Q: What chemical problem does this site pose?

A: The target is a maltogenic amylase-like C-terminal domain-containing protein from Bacillales. Its site mixes strand edges with loops in which tyrosines lie among acidic, basic and amide side chains. The binder, an antibody Fv, has to cover the nonpolar patches while giving partners to the polar groups it buries. Every structure and binding verdict here comes from computation, not experiment.

Q: The target sequence is: MFYYYKKLIELRKQNEIIVYGTYELILEDDEEIYAFTRTLGEDKVLVICNFTNNSPTFNLPKDIDFTSTELLISNYETKQNEDISKIVLKPYEARVYRLKK

The starting Fv, numbered sequentially along each chain, is: VH: EVQLQESGPSLVKPSQTLSLTCSVTGDSIYFKLWSWIRKFPGNKLEYMGYIALFGITYYHPSLKSRISITRDTSKNQYYLQLNSVTTEDTATYYCASPSLTVWGAGTTVTVSS VL: DIVLTQSPATLSVTPGDSVSLSCRASQSVLYFLHWYQQKSHESPRLLIKYADELNSGIPSRFSGSGSGTDFTLSINSVETEDFGMYFCQQDLSMPYTFGGGTKLEIK

Backbone model:
């Protein structure tokens, strides 16, 4: 029960950012990676999707500042302590991060 | 805890279709990538393919003309179909969770007259 | 296809020995190299993920190292339950591929 309650609080916070946060498409010229952010105050959600059967490298734009990251969703098992500034994405890999400034 | 279990026939005749089911418990198959792998006599492992969100599939190039992977998210099951089998398709077949972290128990399929 | 070459094919040891198993990739797989154990009549068991991360529930006598093309699985003080087959696997490039295996057997 407590685990589900904690999870619901986390999802609600995520939904507030998605509903009210400012959208920004990043890497708009990339043909393989679709990535964007939603920003609300000091909280940011980063979505990264590889829409190919290749393994492209995601490079986080340098103007995106954060002090901590939290992986919210992934369709693969990810490496521990991974630096999100440069990620080699597996085929059709999708990740959602929460970033805090 | 994620668990996977293969089911299907243990004997298939040449030229027929091999059909297997993977039943998954402990996680939904909806969002992630779910795999089929086989192990030949002699310990050679071959990655066969996956099924993912929206029914997107990948098939090993050597199998592409004969393989089909499908899913039923309401039953939390996904399926392997291999057409026109020969004795060279005799193997132990495994289903596996994303990143191949958890494997099913495996089912041995013999292709013989 | 990326070919993974494991050596030796068979390794005969006495319990208590420390051993190293090799996996070499035909081209770089970065850190996308994983190690599995398979005992007789069992399914593969993930030991090491991403070259050097110990999977949950795996004894600390197992460790992995390497990157790029050359990878090593080490077992410090082999125990009787460690005998069996060991496979490396890469998931950087499709098709995913496995090594031919190393059989660890009692001397």
């Amino acid at each position: 029960m407590f685990y589900y309650y904690k999870k619901l609080i986390e999802l609600r916070k995520q939904n507030e950012i998605i509903v009210y946060g400012t959208y920004e498409l990043i890497l708009e010229d990339d043909e393989e990676i679709y990535a964007f952010t939603r920003t609300l105050g000091e909280d940011k959600v980063l979505v990264i999707c590889n829409f190919t059967n290749n393994s492209p490298t995601f490079n986080l734009p340098k103007d995106i500042d954060f002090t901590s990251t939290e992986l919210l969703i992934s369709n693969y098992e990810t490496k521990q302590n991974e630096d999100i500034s440069k990620i080699v994405l597996k085929p059709y890999e999708a990740r959602v991060y929460r970033l805090k400034k | 805890e994620v668990q996977l279990q293969e089911s299907g026939p243990s004997l298939v005749k040449p030229s027929q279709t091999l059909s297997l089911t993977c039943s998954v418990t402990g996680d939904s198959i909806y969002f992630k990538l779910w795999s089929w792998i086989r192990k030949f006599p002699g310990n050679k492992l071959e990655y066969m393919g996956y099924i993912a969100l929206f029914g997107i599939t990948y098939y090993h190039p050597s199998l592409k003309s004969r393989i089909s992977i499908t899913r039923d998210t309401s039953k939390n099951q996904y399926y392997l179909q291999l057409n026109s089998v020969t004795t060279e398709d005799t193997a132990t077949y495994y289903c596996a969770s994303p990143s191949l972290t958890v494997w099913g128990a495996g089912t041995t399929v013999t292709v013989s007259s | 296809d990326i070919v993974l070459t494991q050596s030796p094919a068979t390794l005969s040891v006495t319990p208590g020995d420390s051993v190293s198993l090799s996996c070499r990739a035909s081209q770089s797989v970065l850190y996308f190299l994983h190690w599995y154990q398979q005992k007789s009549h069992e399914s593969p068991r993930l030991l090491i993920k991403y070259a050097d991360e110990l999977n949950s529930g795996i004894p600390s006598r197992f460790s992995g190292s390497g990157s790029g093309t050359d990878f090593t699985l080490s077992i410090n003080s082999v125990e009787t339950e460690d005998f069996g087959m060991y496979f490396c696997q890469q998931d950087l490039s499709m098709p995913y591929t496995f090594g031919g295996g190393t059989k660890l057997e009692i001397k």

Which direction does predicted affinity move with heavy-chain K32E?

A: Downward. Lys32, in CDR-H1, rests against target Asn75. Glutamate keeps that contact and adds a salt bridge to target Lys7, so the contacts do not explain the decline. The starting design remains the current lead.

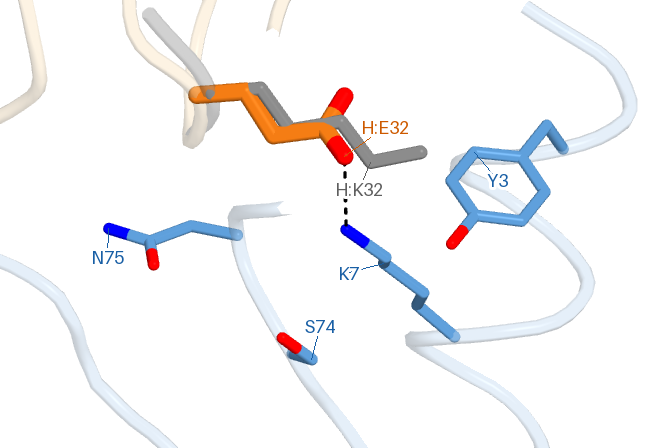
Heavy-chain K32E near target Lys7 and Asn75, with the old side chain gray, the new one orange and target residues blue. The close-ups each come from a single predicted structure, whose polar contacts are dashed; the text goes by what most predictions agree on, which may be fewer bonds.

Q: Is light-chain L92E predicted to bind less well than the current lead?

A: Yes, far less well. Leu92, in CDR-L3, hydrogen-bonds to target Ser55 through its backbone. Glutamate could in principle do the same, yet the variant has no reliable modelled pose. A charge may be poorly accommodated here.

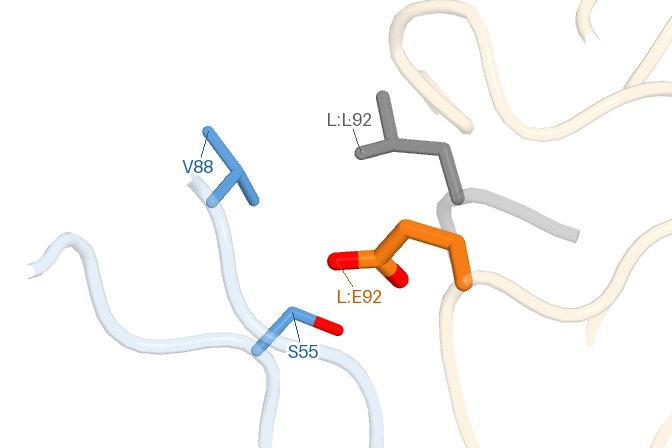
Light-chain L92E with target Ser55 and Val88.

Q: If the current lead acquires heavy-chain S99N + light-chain E53Q, where does binding move?

A: Upward, by prediction, and this becomes the current lead. In CDR-H3, Asn99 keeps serine's hydrogen bond to the target Glu77 backbone and adds packing against Tyr76 and Glu77. Heavy-chain Thr101 gains a hydrogen bond to that glutamate too.

In CDR-L2, Gln53 gives up the salt bridge and packing with target Lys79 but still touches Gln80 and bonds to its backbone. Light-chain Tyr50 and Asp91 stop packing against target Lys90. Neither replacement can be credited alone.

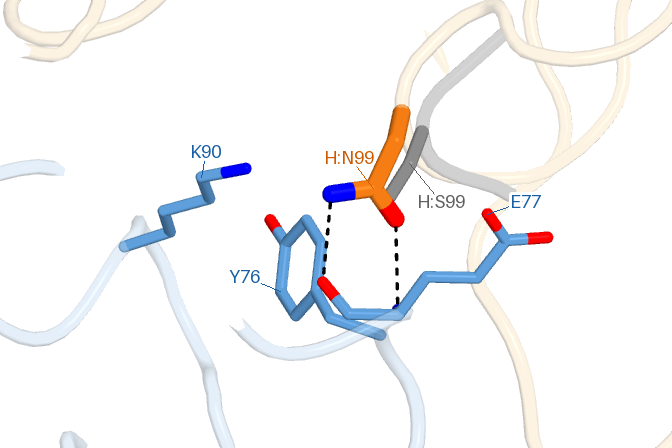
Heavy-chain S99N with target Tyr76, Glu77 and Lys90.

Q: Does binding get worse or better with heavy-chain L33N?

A: Worse, in the prediction. Leu33, in CDR-H1, lies against target Asn75 and Tyr76. Asparagine touches and hydrogen-bonds to Tyr76, and its backbone bonds to that of Asn75. Those bonds may not repay the cost of taking an amide out of water.

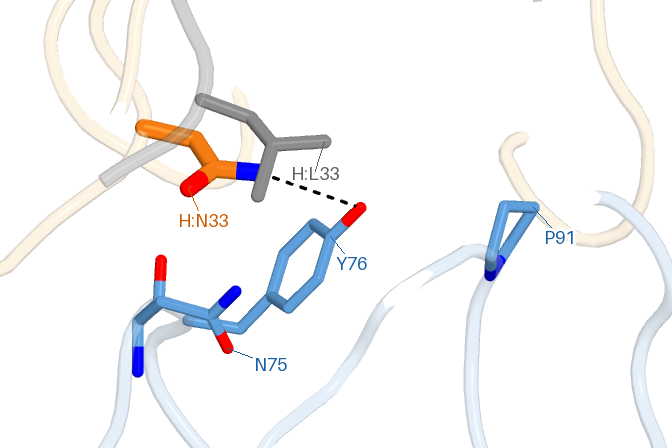
Heavy-chain L33N with target Asn75, Tyr76 and Pro91.

Q: Which way does expected affinity go with heavy-chain F31L + light-chain Y31K?

A: Sharply downward, with no dependable pose. In the current lead, CDR-H1's Phe31 covers target Ile73, Ser74 and Asn75, and CDR-L1's Tyr31 lies against target Lys79. The variant removes both rings and may set lysine against lysine, but this result cannot apportion the loss.

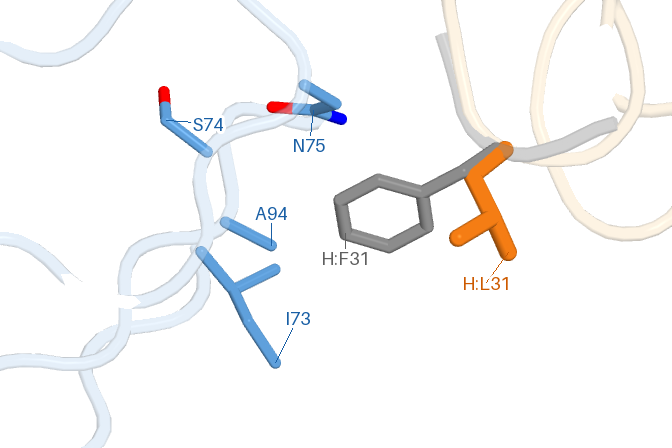
Heavy-chain F31L, laid onto the earlier design's pose, with target Ile73, Ser74, Asn75 and Ala94.

Q: Does heavy-chain K32G bind less well than the current lead?

A: Yes, much less well as modelled, and its placement is uncertain. Glycine has no side chain to replace lysine's contact with target Asn75, and its flexibility may loosen CDR-H1.

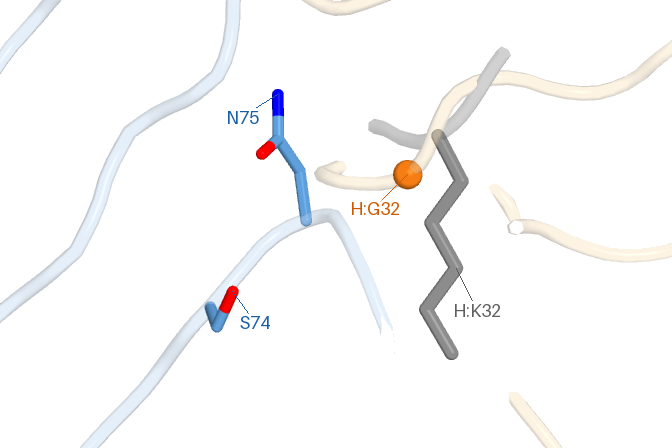
Heavy-chain K32G with target Ser74 and Asn75.

Q: Suppose the current lead takes on light-chain F32V. Where does binding go?

A: Far downward, the prediction says, and no convincing complex emerges. Phe32, in CDR-L1, contacts target Val88 and Lys90. Valine is also nonpolar, but is probably too short to reach across the space the ring fills.

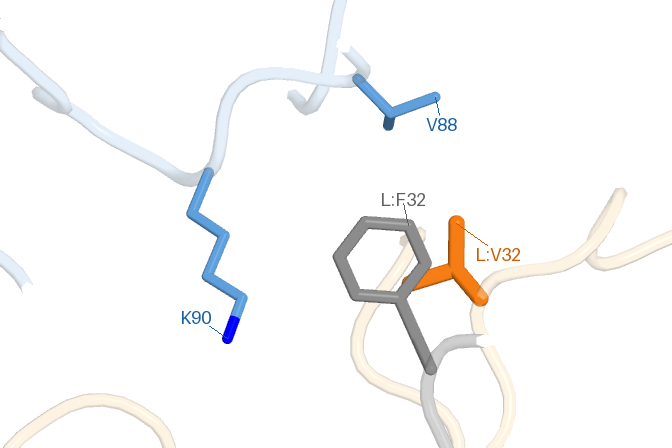
Light-chain F32V with target Val88 and Lys90.

Q: Is binding worse or better with heavy-chain N99Y + light-chain M94T?

A: It is predicted to be far worse, without a trustworthy pose. Asn99 fits against target Tyr76 and Glu77, while Met94 in CDR-L3 touches target Pro91. Tyrosine might crowd the first spot and threonine fall short at the second; either could be responsible.

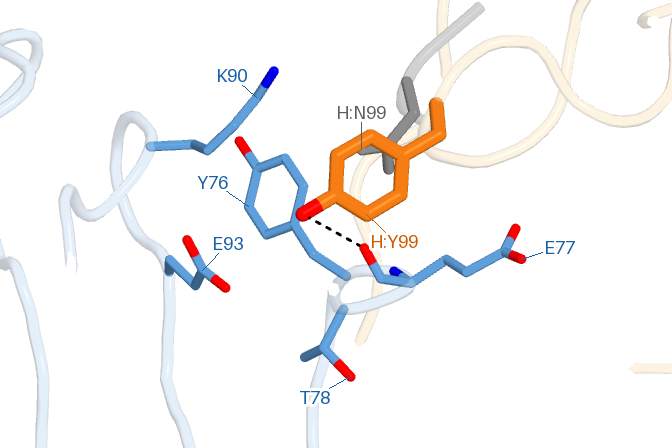
Heavy-chain N99Y with target Tyr76, Glu77 and Lys90.

Q: Which direction does computed affinity take with heavy-chain L33A?

A: Steeply downward. Alanine bonds backbone to backbone with target Asn75 but loses leucine's packing against Asn75 and Tyr76. Heavy-chain Lys32 picks up Tyr76, while Phe31 slips off target Ser74 and Asn75, and heavy-chain Thr101 stops packing against target Glu77. A methyl group seems too small to keep its neighbours seated.

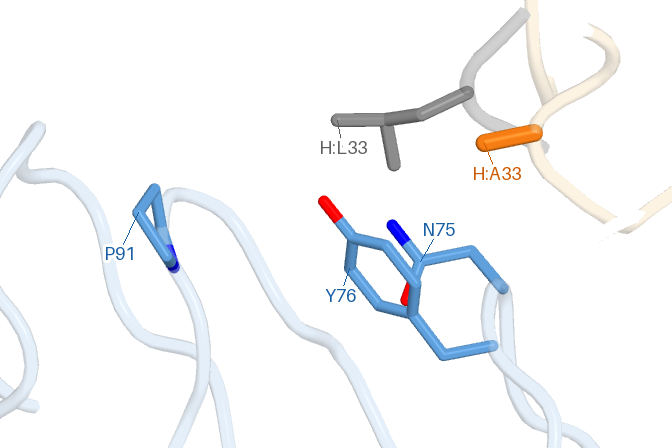
Heavy-chain L33A with target Asn75, Tyr76 and Pro91.

Q: Is heavy-chain L33Y expected to bind less well than the current lead?

A: Yes, by a wide margin. Tyrosine still meets target Tyr76 but loses Asn75. Taken with alanine, this suggests a space of limited size that a large ring fits poorly.

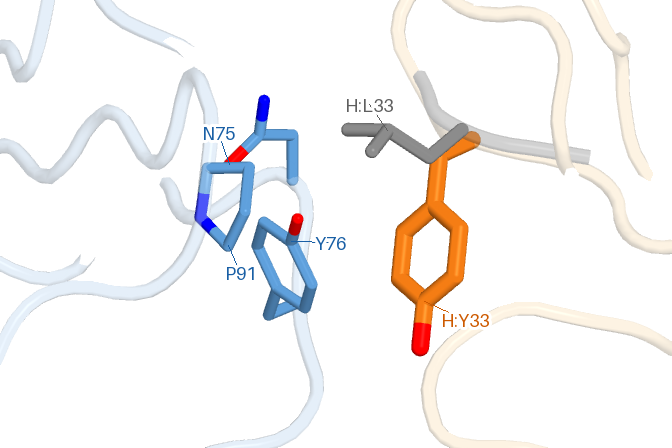
Heavy-chain L33Y with target Asn75, Tyr76 and Pro91.

Q: Were the current lead to acquire heavy-chain F31S + K32H, how would binding move?

A: Far downward in the model, which cannot place the variant with confidence. Serine removes the ring spanning target Ile73 through Asn75, and histidine replaces the lysine beside Asn75. Lost nonpolar cover is a plausible cause, though the two effects are not separated.

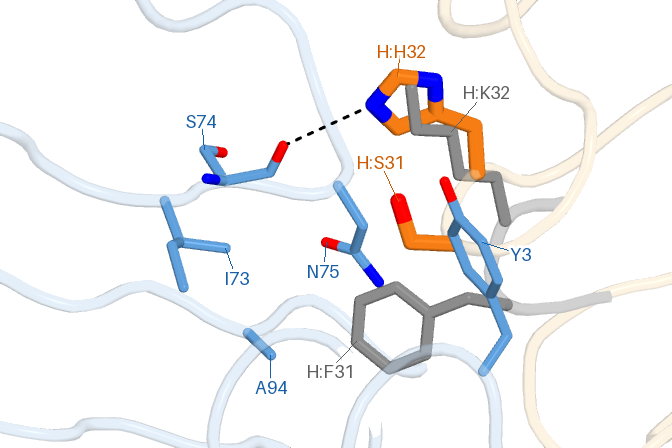
Heavy-chain F31S + K32H with target Ile73, Ser74 and Asn75.

Q: Does light-chain L92Y make binding worse or better?

A: Worse, as computed. The backbone bond to target Ser55 survives, and heavy-chain Leu33 gains a backbone bond to target Asn75. However, heavy-chain Phe31 loses target Ser74 and Asn75, and light-chain Gln53 no longer packs against target Gln80. The larger side chain may shift how the whole Fv sits.

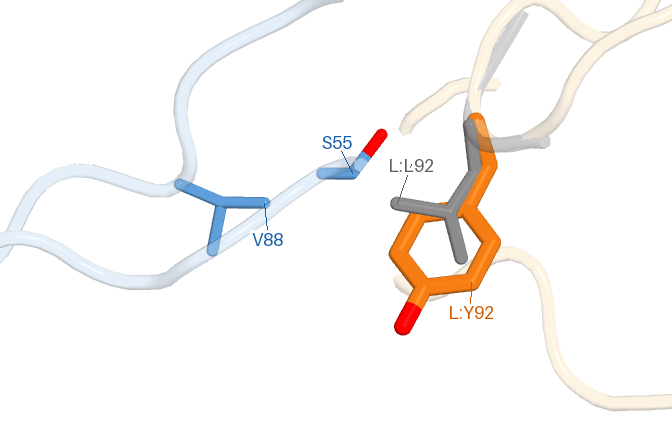
Light-chain L92Y with target Ser55 and Val88.

Q: Which way does predicted affinity move with heavy-chain F31L alone?

A: Downward. Where phenylalanine covers target Ile73, Ser74 and Asn75, leucine only grazes Asn75. The ring's breadth appears to matter. This decline is smaller than that of the earlier pair, suggesting that light-chain Y31K adds harm there.

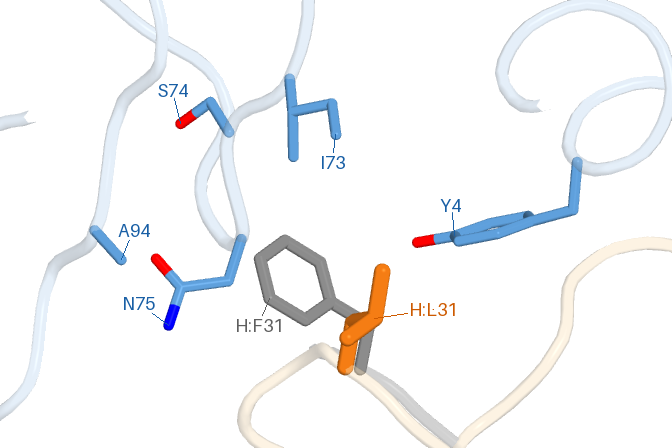
Heavy-chain F31L with target Ile73, Ser74, Asn75 and Ala94.

Q: Does heavy-chain L33A + T101P bind less well than the current lead?

A: Yes, far less well by prediction, with no settled pose. Alanine removes leucine's bulk beside target Asn75 and Tyr76, and proline removes the CDR-H3 threonine that touches and hydrogen-bonds to target Glu77. L33A is already very costly alone, so proline's share is unclear.

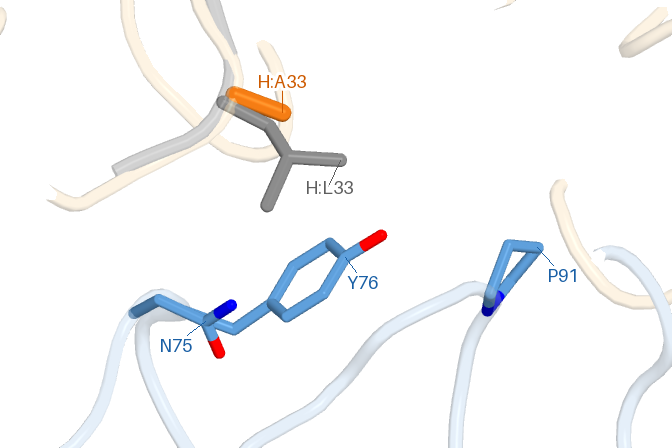
Heavy-chain L33A, laid onto the earlier design's pose, with target Asn75, Tyr76 and Pro91.

Q: If the current lead gains heavy-chain L33P, where does binding head?

A: Downward, according to the prediction. Proline keeps leucine's contacts with target Asn75 and Tyr76, but heavy-chain Phe31 loses Ile73, Ser74 and Asn75 on the target. Proline's constrained backbone probably reshapes CDR-H1 and pulls the ring away.

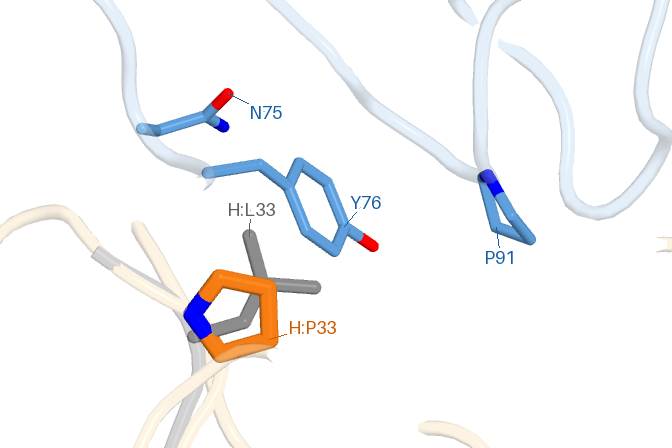
Heavy-chain L33P with target Asn75, Tyr76 and Pro91.

Q: Does binding get worse or better with heavy-chain L53Y?

A: Better, as modelled, and this variant becomes the current lead. Leu53, in CDR-H2, makes no consistent contact with the target. Tyrosine lies against target Tyr92 and hydrogen-bonds to its backbone. A longer ring with a polar tip seems to bridge a gap that leucine leaves open.

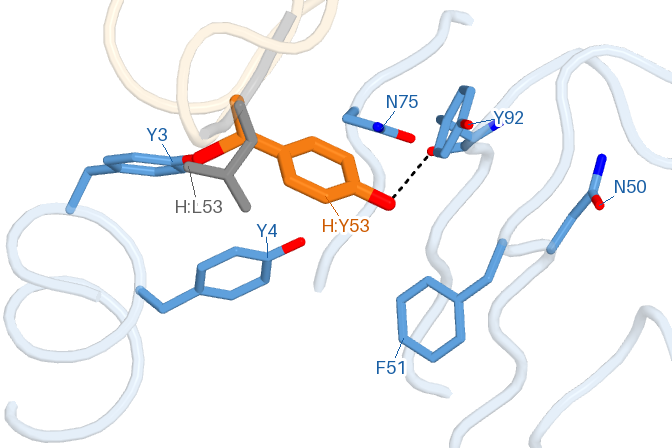
Heavy-chain L53Y with target Phe51, Asn75 and Tyr92.

Q: Which direction does expected affinity move with light-chain Y50M?

A: Strongly downward. Tyr50, in CDR-L2, hydrogen-bonds to target Lys90 and the Glu77 backbone, and rests against Thr78 and Lys79. Methionine, with neither ring nor hydroxyl, holds no lasting contact, and light-chain Gln53 lets go of target Gln80. New heavy-chain contacts, from Leu33 and Tyr53 to target Asn75 and from Pro98 to target Tyr76, do not compensate.

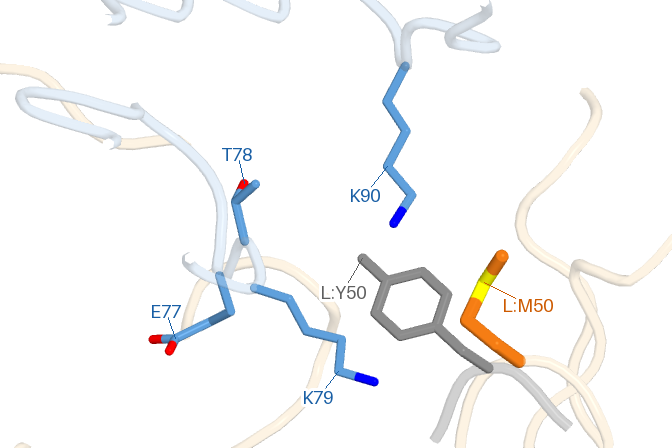
Light-chain Y50M with target Glu77, Thr78, Lys79 and Lys90.

Q: Is heavy-chain L33V predicted to bind less well than the current lead?

A: No, it is predicted to bind better, and becomes the current lead. By this stage Leu33 touches only target Tyr76. Valine keeps that contact, and heavy-chain Pro98 in CDR-H3 now meets Tyr76 as well. A compact, branched side chain may let the loops close in without leaving the hollow that alanine would.

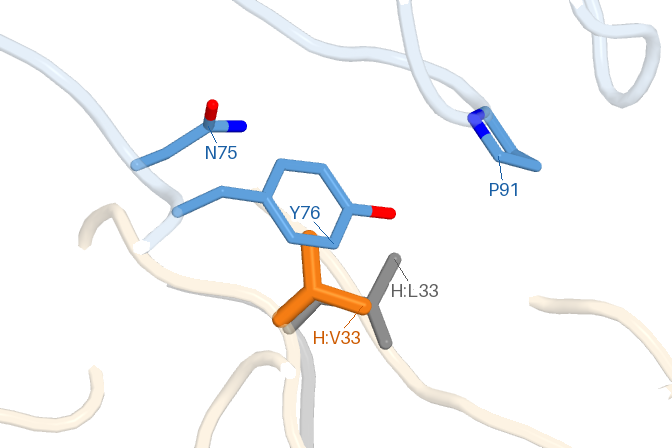
Heavy-chain L33V with target Asn75, Tyr76 and Pro91.

Q: Which design is best overall?

A: The one carrying heavy-chain L33V + L53Y + S99N and light-chain E53Q. It has a confidently modelled interface and is predicted to bind far better than the start.

Its sequence is: VH: EVQLQESGPSLVKPSQTLSLTCSVTGDSIYFKVWSWIRKFPGNKLEYMGYIAYFGITYYHPSLKSRISITRDTSKNQYYLQLNSVTTEDTATYYCASPNLTVWGAGTTVTVSS VL: DIVLTQSPATLSVTPGDSVSLSCRASQSVLYFLHWYQQKSHESPRLLIKYADQLNSGIPSRFSGSGSGTDFTLSINSVETEDFGMYFCQQDLSMPYTFGGGTKLEIK

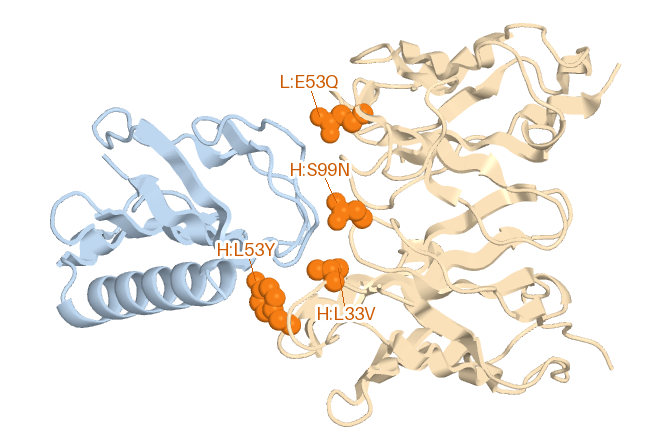
The whole final complex, with the target pale blue, the binder pale orange and side chains that differ from the start as orange spheres.

Q: What does this target want from a binder?

A: The predictions favor aromatic rings at several anchors. Heavy-chain Phe31 covers target Ile73 through Asn75 and Ala94, and light-chain Phe32 covers target Val88. Tyrosine suits places where a ring and a backbone hydrogen bond are both useful: light-chain position 50 at the target's Glu77 to Lys79 stretch, and heavy-chain position 53 at target Phe51 and Tyr92.

Around target Tyr76 and Glu77, they favor smaller side chains: nonpolar valine at heavy-chain 33, with polar Asn99 and Thr101 nearby. Asn99 is supported only together with light-chain Gln53, which holds target Gln80. Lysine at heavy-chain 32 and leucine at light-chain 92 fare better than the alternatives tried.

They disfavor stripping the anchor rings, glycine or proline at the CDR-H1 positions tried, and a tiny, bulky or polar side chain at heavy-chain 33. Glutamate is disfavored at heavy-chain 32 and light-chain 92. An added salt bridge or hydrogen bond does not by itself raise predicted affinity, so the fit of the surrounding residues has to be weighed too.